# Side-chain swaps in a minibinder for a Succinivibrio protein

The target is a PD-(D/E)XK nuclease domain-containing protein from Succinivibrio.

Target sequence: MTSEASPYSREECQKALIKVFSAALNTFGYDDNEAFKSEHYCRDIIYFTLSLSGISAQREVISAKGRADLVVELTDKRYVFEFKLADTKSSEDKLLEEAVEQTKDKRYGEILPIKDLIRFAVVVNSNEKAVTEWKIVDIGL

Starting binder sequence: MKSLRVVVIRYSDGRVYVEVVFRAGGEPSEDKRRLLVRFLNTLDRDELELFLHLMEDNGVPVIVVRR

Folding the sequences together gives this model.
């Protein structure tokens, strides 16, 4: 029996994944700031990077209560992401709270097949072209 | 399984270079290969190791070569 699927701790994997998102935005995002004024554009760059890499990802995933921005499927878990776009540093905390509340209210990712769910609220800052705030959303039982 | 595979080249001086090969049954897209090579080589060590693990979990072979 294998008790671990990864050599990295859960927290290390989550932090590294978020850093990878920022790398994708910086590498493949257009320099034009007008393009970075869309949440969908930022999500699409991340989706493109994952898809290019052979990682199973889907956008706009429908469940009973709503539509998740991005879902990444792994063998034994499902990562679910809700993105918000900030164009100022001062708006990031409020937007993060909105993403958290939306994620809790909609319970994204409760779809078949059943897997361990890890839900992320993510704020991208359009001027930094990077993820600048994020957290894991725990809904509980 | 995937038409994509990754080759991680580790040099004796500690440098790492990541190469991408598209395989069997089709012509590789040079544009897609170049984009992925560019991206993987921008990642720091921890980012790269995690991302390669995710790729392996999704059936992309990762091969390490020492030079």
């Amino acid at each position: 029996m294998t008790s671990e699927a990864s050599p990295y701790s859960r927290e290390e994997c989550q932090k590294a994944l978020i850093k990878v998102f920022s790398a994708a935005l910086n590498t493949f995002g257009y320099d034009d700031n007008e393009a970075f004024k869309s949440e969908h554009y930022c999500r699409d760059i991340i989706y493109f990077t994952l898809s290019l890499s052979g990682i199973s990802a889907q956008r706009e995933v429908i469940s009973a209560k709503g539509r998740a921005d991005l879902v990444v499927e792994l063998t034994d878990k499902r990562y679910v992401f809700e993105f918000k776009l900030a164009d100022t540093k001062s708006s990031e905390d409020k937007l993060l709270e909105e993403a958290v509340e939306q994620t809790k209210d909609k319970r994204y990712g409760e779809i078949l097949p059943i897997k361990d769910l890890i839900r992320f609220a993510v704020v991208v800052n359009s001027n930094e072209k990077a993820v600048t705030e994020w957290k894991i959303v725990d809904i509980g039982l | 399984m995937k038409s994509l595979r990754v080759v991680v080249i580790r040099y004796s001086d500690g440098r790492v270079y990541v190469e991408v090969v598209f395989r069997a049954g089709g012509e590789p897209s040079e544009d897609k290969r170049r984009l992925l090579v560019r991206f993987l080589n921008t990642l720091d060590r921890d980012e790269l190791e995690l991302f390669l693990h995710l790729m392996e979990d999704n059936g992309v072979p990762v091969i390490v070569v020492r030079r």

All structures here, and all gains, losses and ties, are computed rather than measured.

## 1. L54M/V64I

Under L54M/V64I, the interface with the target is predicted to become stronger than in the starting design. On the binder's second helix, L54 rests against target I55 and L74. Methionine keeps both and also reaches target L17, while binder L35 gains target F48 and binder L50 loses target C13. Position 64, on the third strand, has no lasting contact either way. The longer, flexible methionine plausibly fits this hydrophobic patch better, though the swaps are not tested separately. Both carry forward as the current lead.

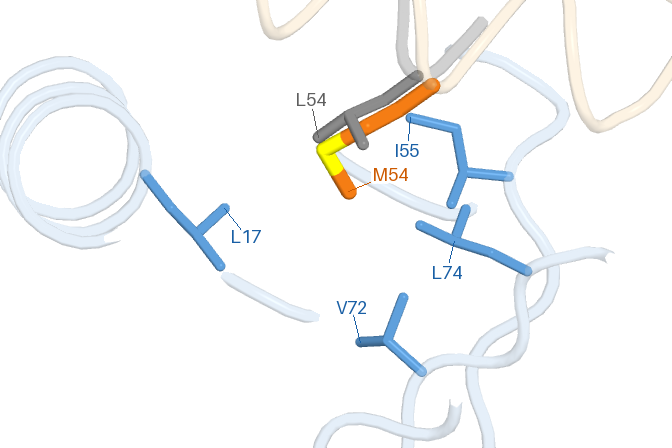
L54M beside target L17, I55, V72 and L74, with the old side chain gray, the new one orange and target residues blue. These views use one predicted model apiece and draw its polar contacts as dashes; the description keeps to bonds found in a majority of the models.

## 2. T42Y/M54L/M55S

With T42Y/M54L/M55S, predicted binding comes out far weaker than for the current lead. The variant cannot be placed reliably, so only the old contacts offer clues. Binder M55, on the second helix, covers target S53 and I55, and serine offers much less nonpolar surface. M54L undoes the earlier swap, and T42Y puts a large ring where the first helix only grazes target A23 and T27. Lost packing and crowding are both possible.

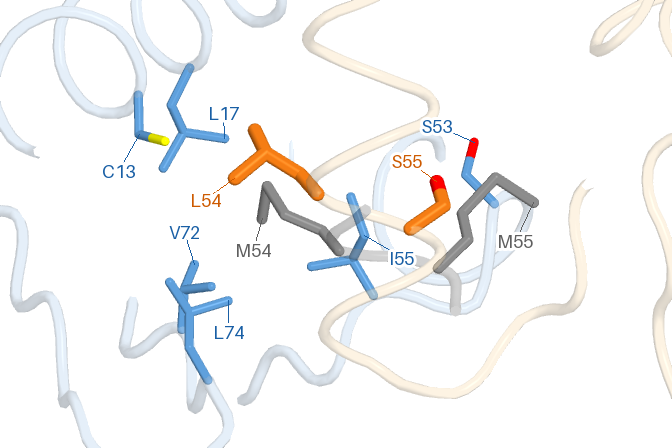
M54L and M55S with target C13, L17, S53, I55, V72 and L74.

## 3. L36R/L50Y/F51H

Relative to the current lead, L36R/L50Y/F51H is expected to make a much poorer binder. No dependable bound arrangement emerges. In the lead, binder L36 meets target L52 and S53, binder L50 meets target A16 and L17, and binder F51 lies against target V20, L50, S53 and I55. Each swap brings charge or polarity to a largely nonpolar surface, which probably repays little of the cost of shedding water.

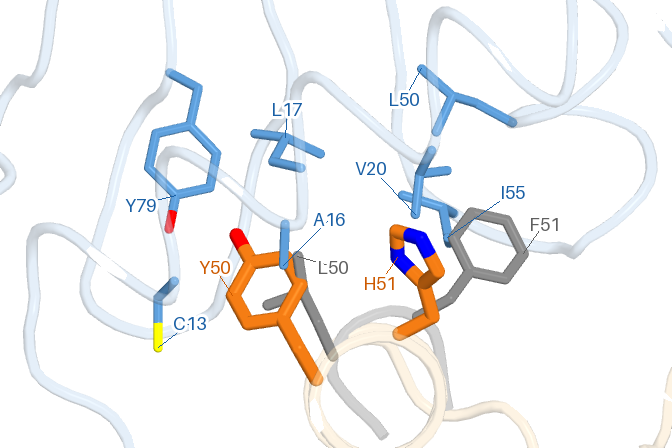
F51H and L50Y, laid onto the earlier design's pose, with target C13, A16, L17, V20, L50, I55 and Y79.

## 4. L4A/F22M/F39Y

The prediction for L4A/F22M/F39Y places it level with the current lead. On the binder's first helix, F39 spans target A23, A24, T27, F28 and T49. Tyrosine keeps all but T27 and hydrogen-bonds to the backbone of target V20, so the site seems to accept a hydroxyl. Shortening binder L4 on the first strand removes its contact with target S53, but binder M1 picks up L52 and S53. Position 22 stays out of the interface, and binder F51 loses target L50. The swaps are not kept.

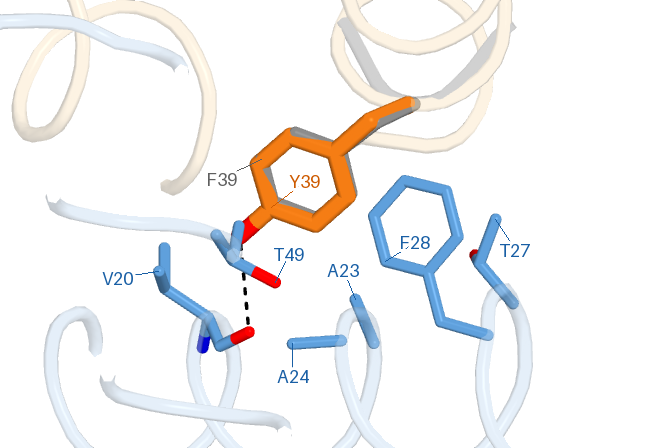
F39Y among target V20, A23, A24, T27, F28 and T49.

## 5. L35W/E47Q

Under L35W/E47Q, the modelled interface becomes neither stronger nor weaker. On the first helix, tryptophan retains the leucine's contacts with target F28 and F48 and adds T27 and I45. Binder F39 meanwhile gives up T27 and F28 and gains target V20, so the rings may simply redistribute the surface. On the second helix, Q47 lies against target K19 and V20 as glutamate does, suggesting that the charge is dispensable. The lead stands.

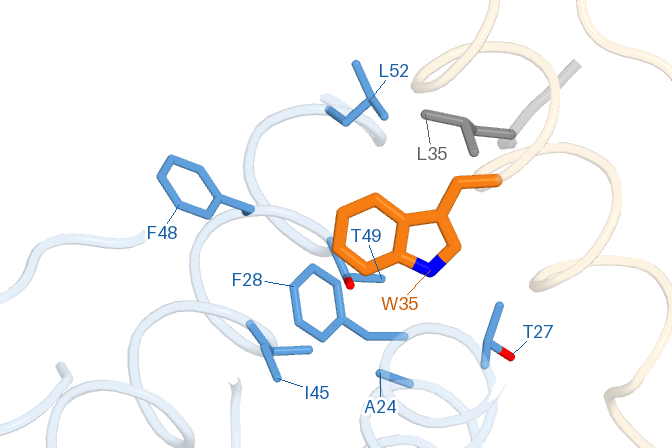
L35W with target A24, T27, F28, I45, F48, T49 and L52.

## 6. R45K/E49K/V60Y

With R45K/E49K/V60Y, computed binding comes out far weaker than for the current lead. Binder E49, on the second helix, hydrogen-bonds to target Y8, whereas lysine only leans on it. Position 45 has no persistent contact. In a binder loop, V60 skims target S53 and G54, and tyrosine presses on G54. Binder L4, L35 and F39 lose target S53, F48 and T27 respectively. The bulky ring may shift the binder, though the charge reversal could also contribute.

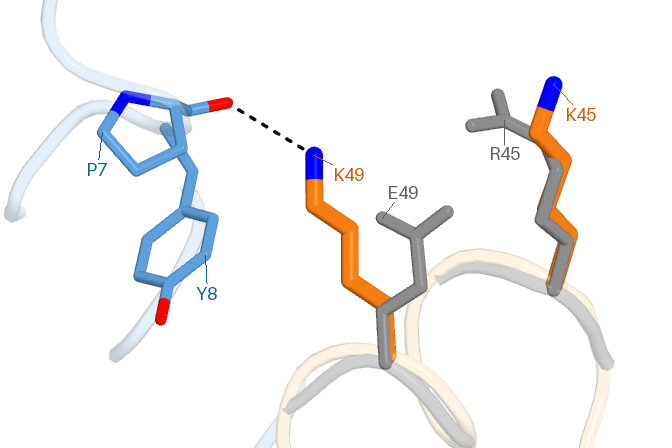
E49K and R45K near target P7 and Y8.

## 7. R45M/D46N

Relative to the current lead, R45M/D46N is predicted to give an equivalent binder. Early in the second helix, D46 lies against target Y8 and hydrogen-bonds to it, while asparagine only brushes target A16. Position 45 remains out of steady contact, and binder L50 regains target C13. This bond to Y8 seems to be worth little, perhaps because water can replace it. Neither swap is retained.

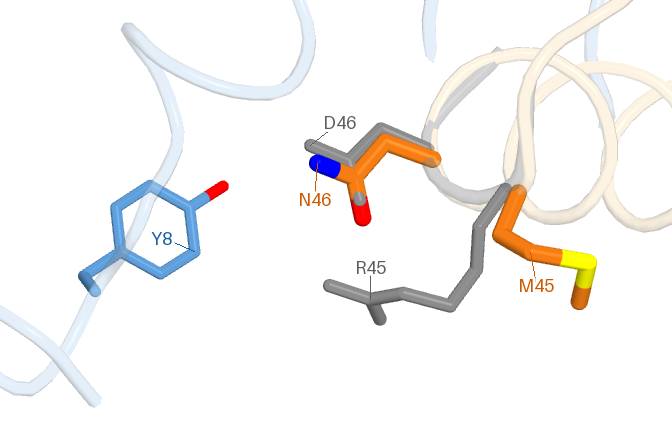
D46N and R45M near target Y8.

## 8. L35M/F39K/F51W

Modelling of L35M/F39K/F51W places it far below the current lead. The variant has no trustworthy position on the target. In the lead, binder L35 and F39 share target F28, while binder F51 covers the patch around target V20 and I55. Lysine at 39 would put a charge where a ring covers mostly nonpolar groups, a likely penalty, but the larger ring at 51 and the methionine at 35 may share the blame.

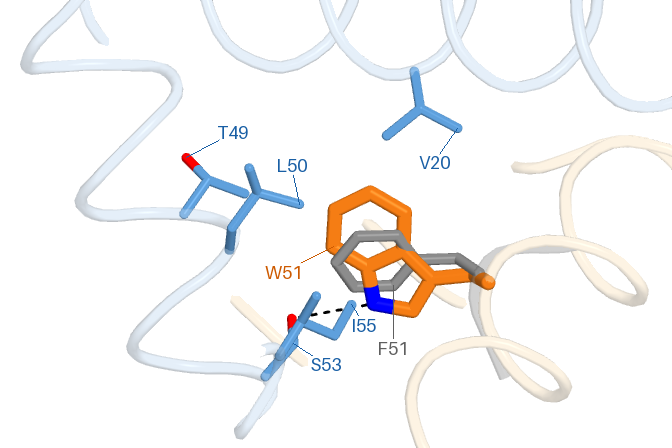
F51W with target V20, T49, L50, S53 and I55.

## 9. R38I/F39L

Under R38I/F39L, the interface is expected to become neither stronger nor weaker. On the first helix, isoleucine keeps the packing of R38 against target T27 but cannot make its hydrogen bond to that residue's backbone. Leucine at 39 holds target A23, T27 and F28 and lets go of A24 and T49. Other contacts shift both ways, including a new bond from binder K2 to the backbone of target G54. An aliphatic side chain apparently serves at 39, but the lead is unchanged.

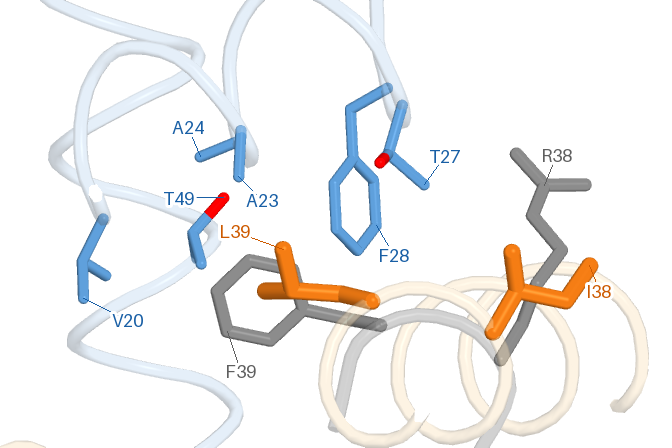
F39L and R38I with target V20, A23, A24, T27, F28 and T49.

## 10. E47D/F51W/M55S

With E47D/F51W/M55S, predicted binding comes out weaker than for the current lead. Yet the second helix gains polar contacts. Binder D47 forms a salt bridge with target K19, as does nearby binder D44. W51 keeps the phenylalanine's partners, adds target T49 and hydrogen-bonds to target S53. Binder S55 bonds to the S53 backbone but loses the methionine's packing on target S53 and I55. The new bonds may not repay the lost hydrophobic cover, or tryptophan may fit less comfortably.

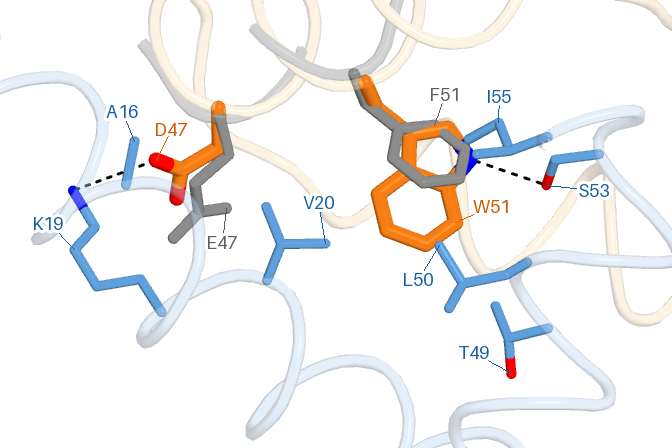
F51W and E47D with target A16, K19, V20, T49, L50, S53 and I55.

## 11. R15S/D31R/V65I

Relative to the current lead, R15S/D31R/V65I is predicted to make a better binder. These positions lie on the second strand, first helix and third strand, and none touches the target steadily before or after. Elsewhere, binder K2 bonds to the backbone of target G54, and binder P28 and F39 gain target L52 and V20 respectively, while binder K32, L35 and L36 lose some packing. The contacts do not clearly explain the gain. Binder position 31 lies near the target's own D31, so arginine might ease a charge repulsion, but no variant isolates it. All three swaps join the current lead.

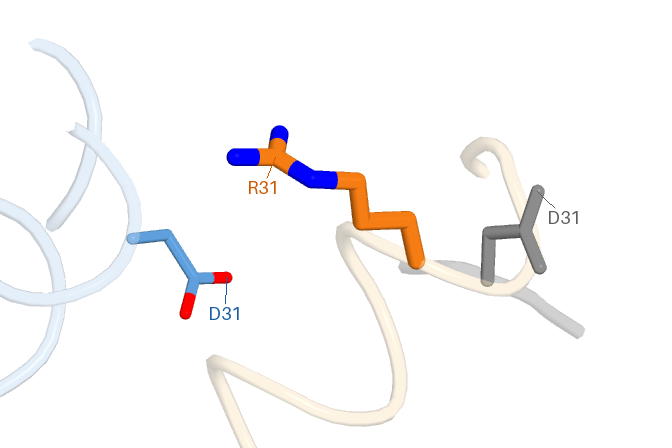
Binder swap D31R with target D31.

## 12. L35F/V60Q

The calculation for L35F/V60Q places it below the current lead. Phenylalanine at 35 keeps target F28 and adds T27 and T49, while binder F39 loses T27 and F28. A similar exchange accompanies L35W with no net cost, so it is a doubtful explanation. Glutamine at 60 still meets target G54, but binder K2 loses its bond to that backbone. A longer, polar side chain may suit this loop contact less than valine.

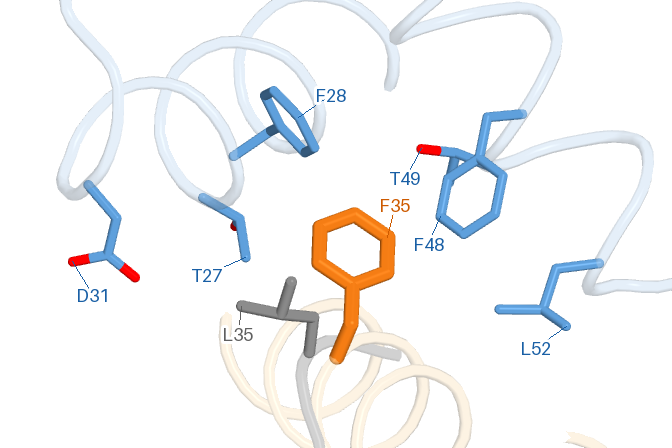
L35F with target T27, F28, D31, F48, T49 and L52.

## 13. L4V/L50F/D57F

Under L4V/L50F/D57F, the computed interface becomes weaker. Binder V4 still meets target S53. F50 keeps target C13, A16 and L17 and adds packing and a backbone hydrogen bond with Y8, although binder E47 loses target V20. Late in the second helix, F57 stays against target L74 and T75 but cannot reproduce the aspartate's hydrogen bonds to the T75 side chain and backbone. Their loss is a plausible cause.

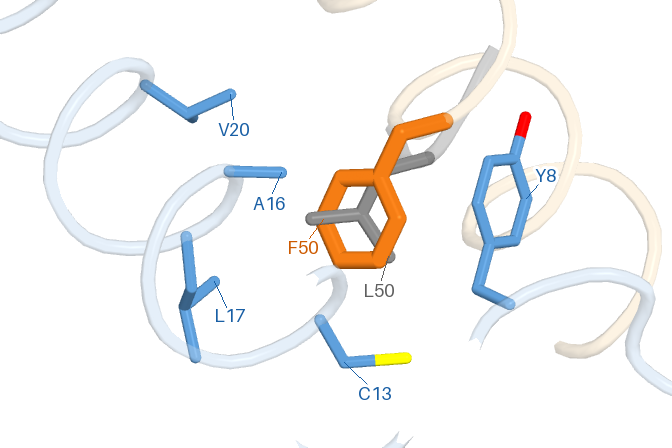
L50F with target Y8, C13, A16, L17 and V20.

## 14. F51T/D57W

With F51T/D57W, modelled binding comes out far weaker than for the current lead. Where binder F51 covers target V20, L50, S53 and I55, threonine scarcely reaches V20 and I55. Tryptophan at 57, like phenylalanine, rests on target L74 and T75 without the hydrogen bonds. Binder F39 also loses target V20 and T27. The steeper fall than in variant 13 suggests that leaving the space at 51 unfilled is costly.

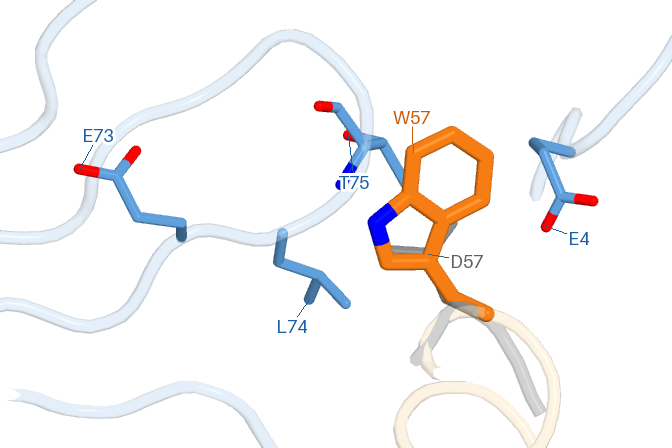
D57W with target E4, E73, L74 and T75.

## 15. R38K/E56R/N58S

Relative to the current lead, R38K/E56R/N58S is expected to yield an equivalent binder. Lysine at 38 lies against target T27 as arginine does, and the charge reversal at 56 falls on a second-helix position with no regular partner. Serine at 58 keeps target I55 but drops the asparagine's bond to the backbone of target S56, which therefore seems nonessential. The swaps are set aside.

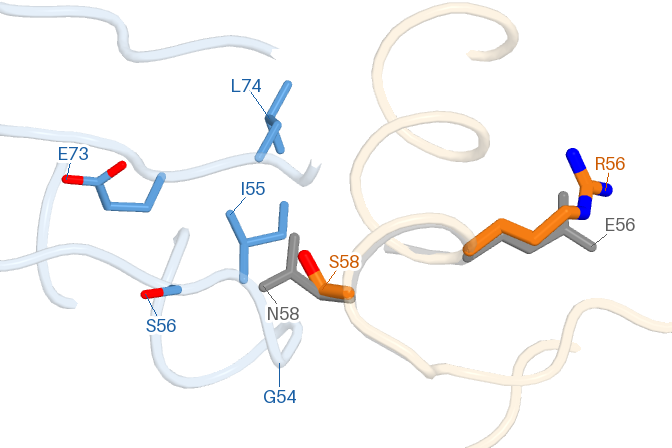
N58S and E56R with target G54, I55, S56, E73 and L74.

## 16. F39A/E47A/V60R

The prediction for F39A/E47A/V60R puts it far below the current lead. Alanine at 39 retains target A23 and T27 but loses V20, A24, F28 and T49. Binder A47 keeps target K19 and trades V20 for A16. Arginine at 60 replaces the valine's contact on target G54 with glancing touches from S51 to G54, and binder K2 loses its bond there. Removing the ring at 39 probably leaves a gap, though the other swaps may add to the loss.

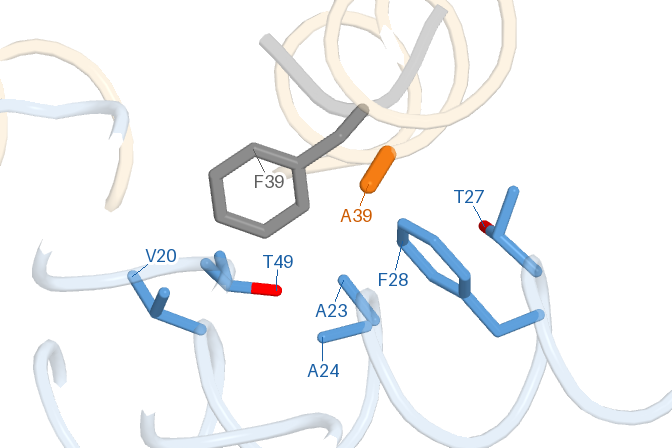
F39A among target V20, A23, A24, T27, F28 and T49.

## 17. R38K/L50V

Under R38K/L50V, the interface is predicted to become neither stronger nor weaker. Binder K38 again preserves the contact with target T27. Valine at 50 holds target C13 and A16 but no longer reaches L17, so a smaller aliphatic side chain seems sufficient against this target helix. The lead stays as it is.

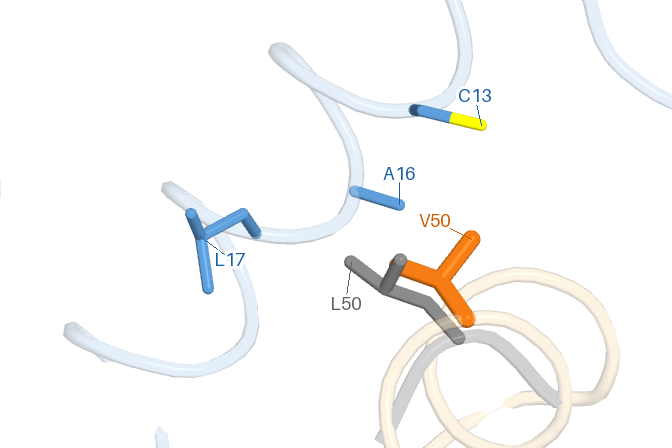
L50V with target C13, A16 and L17.

## Final design

The best design overall is variant 11, which carries R15S/D31R/L54M/V64I/V65I. It is predicted to bind better than the starting design, and its interface is modelled with confidence.

Final binder sequence: MKSLRVVVIRYSDGSVYVEVVFRAGGEPSERKRRLLVRFLNTLDRDELELFLHMMEDNGVPVIIIRR

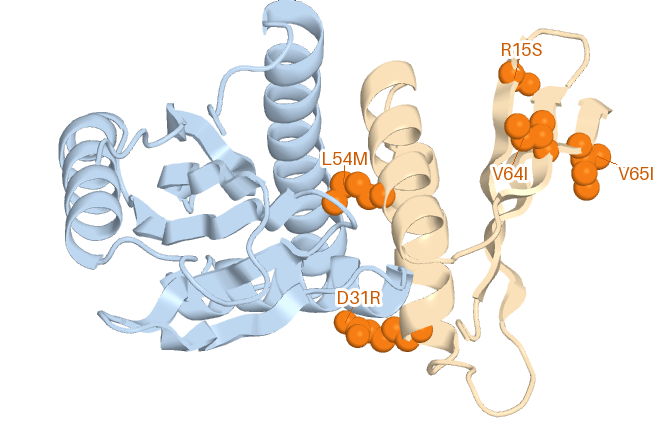
The whole final complex, with the target pale blue, the binder pale orange and side chains that differ from the start as orange spheres.

## What this target wants from a binder

The predictions favor two helices that lay hydrophobic side chains over the target's helical surface and adjoining loops. Every variant combines swaps, so preferences at single positions are inferences.

On the binder's first helix, position 39 needs a substantial, largely nonpolar side chain facing target A23 and F28. Phenylalanine, tyrosine and leucine all serve, while alanine and lysine appear only in variants that fare far worse. On the second helix, the predictions favor F51 against target V20, L50, S53 and I55, since every variant with histidine, threonine or tryptophan there loses ground. Beside it, they favor M54 reaching target L17, I55 and L74, M55 covering target S53 and I55, and leucine or valine at 50.

At the edge, they favor D57, hydrogen-bonded to target T75, and a compact valine at 60 against target G54. Binder positions 38, 46, 47, 56 and 58 accept some change, and swaps outside direct contact can help, as R15S/D31R/V65I does.

The changes to avoid are charged or small side chains at 39, 51 and 55, aromatic rings at 57, and longer residues at 60. Extra hydrogen bonds or salt bridges are no assurance of stronger predicted binding when hydrophobic packing is given up along the way.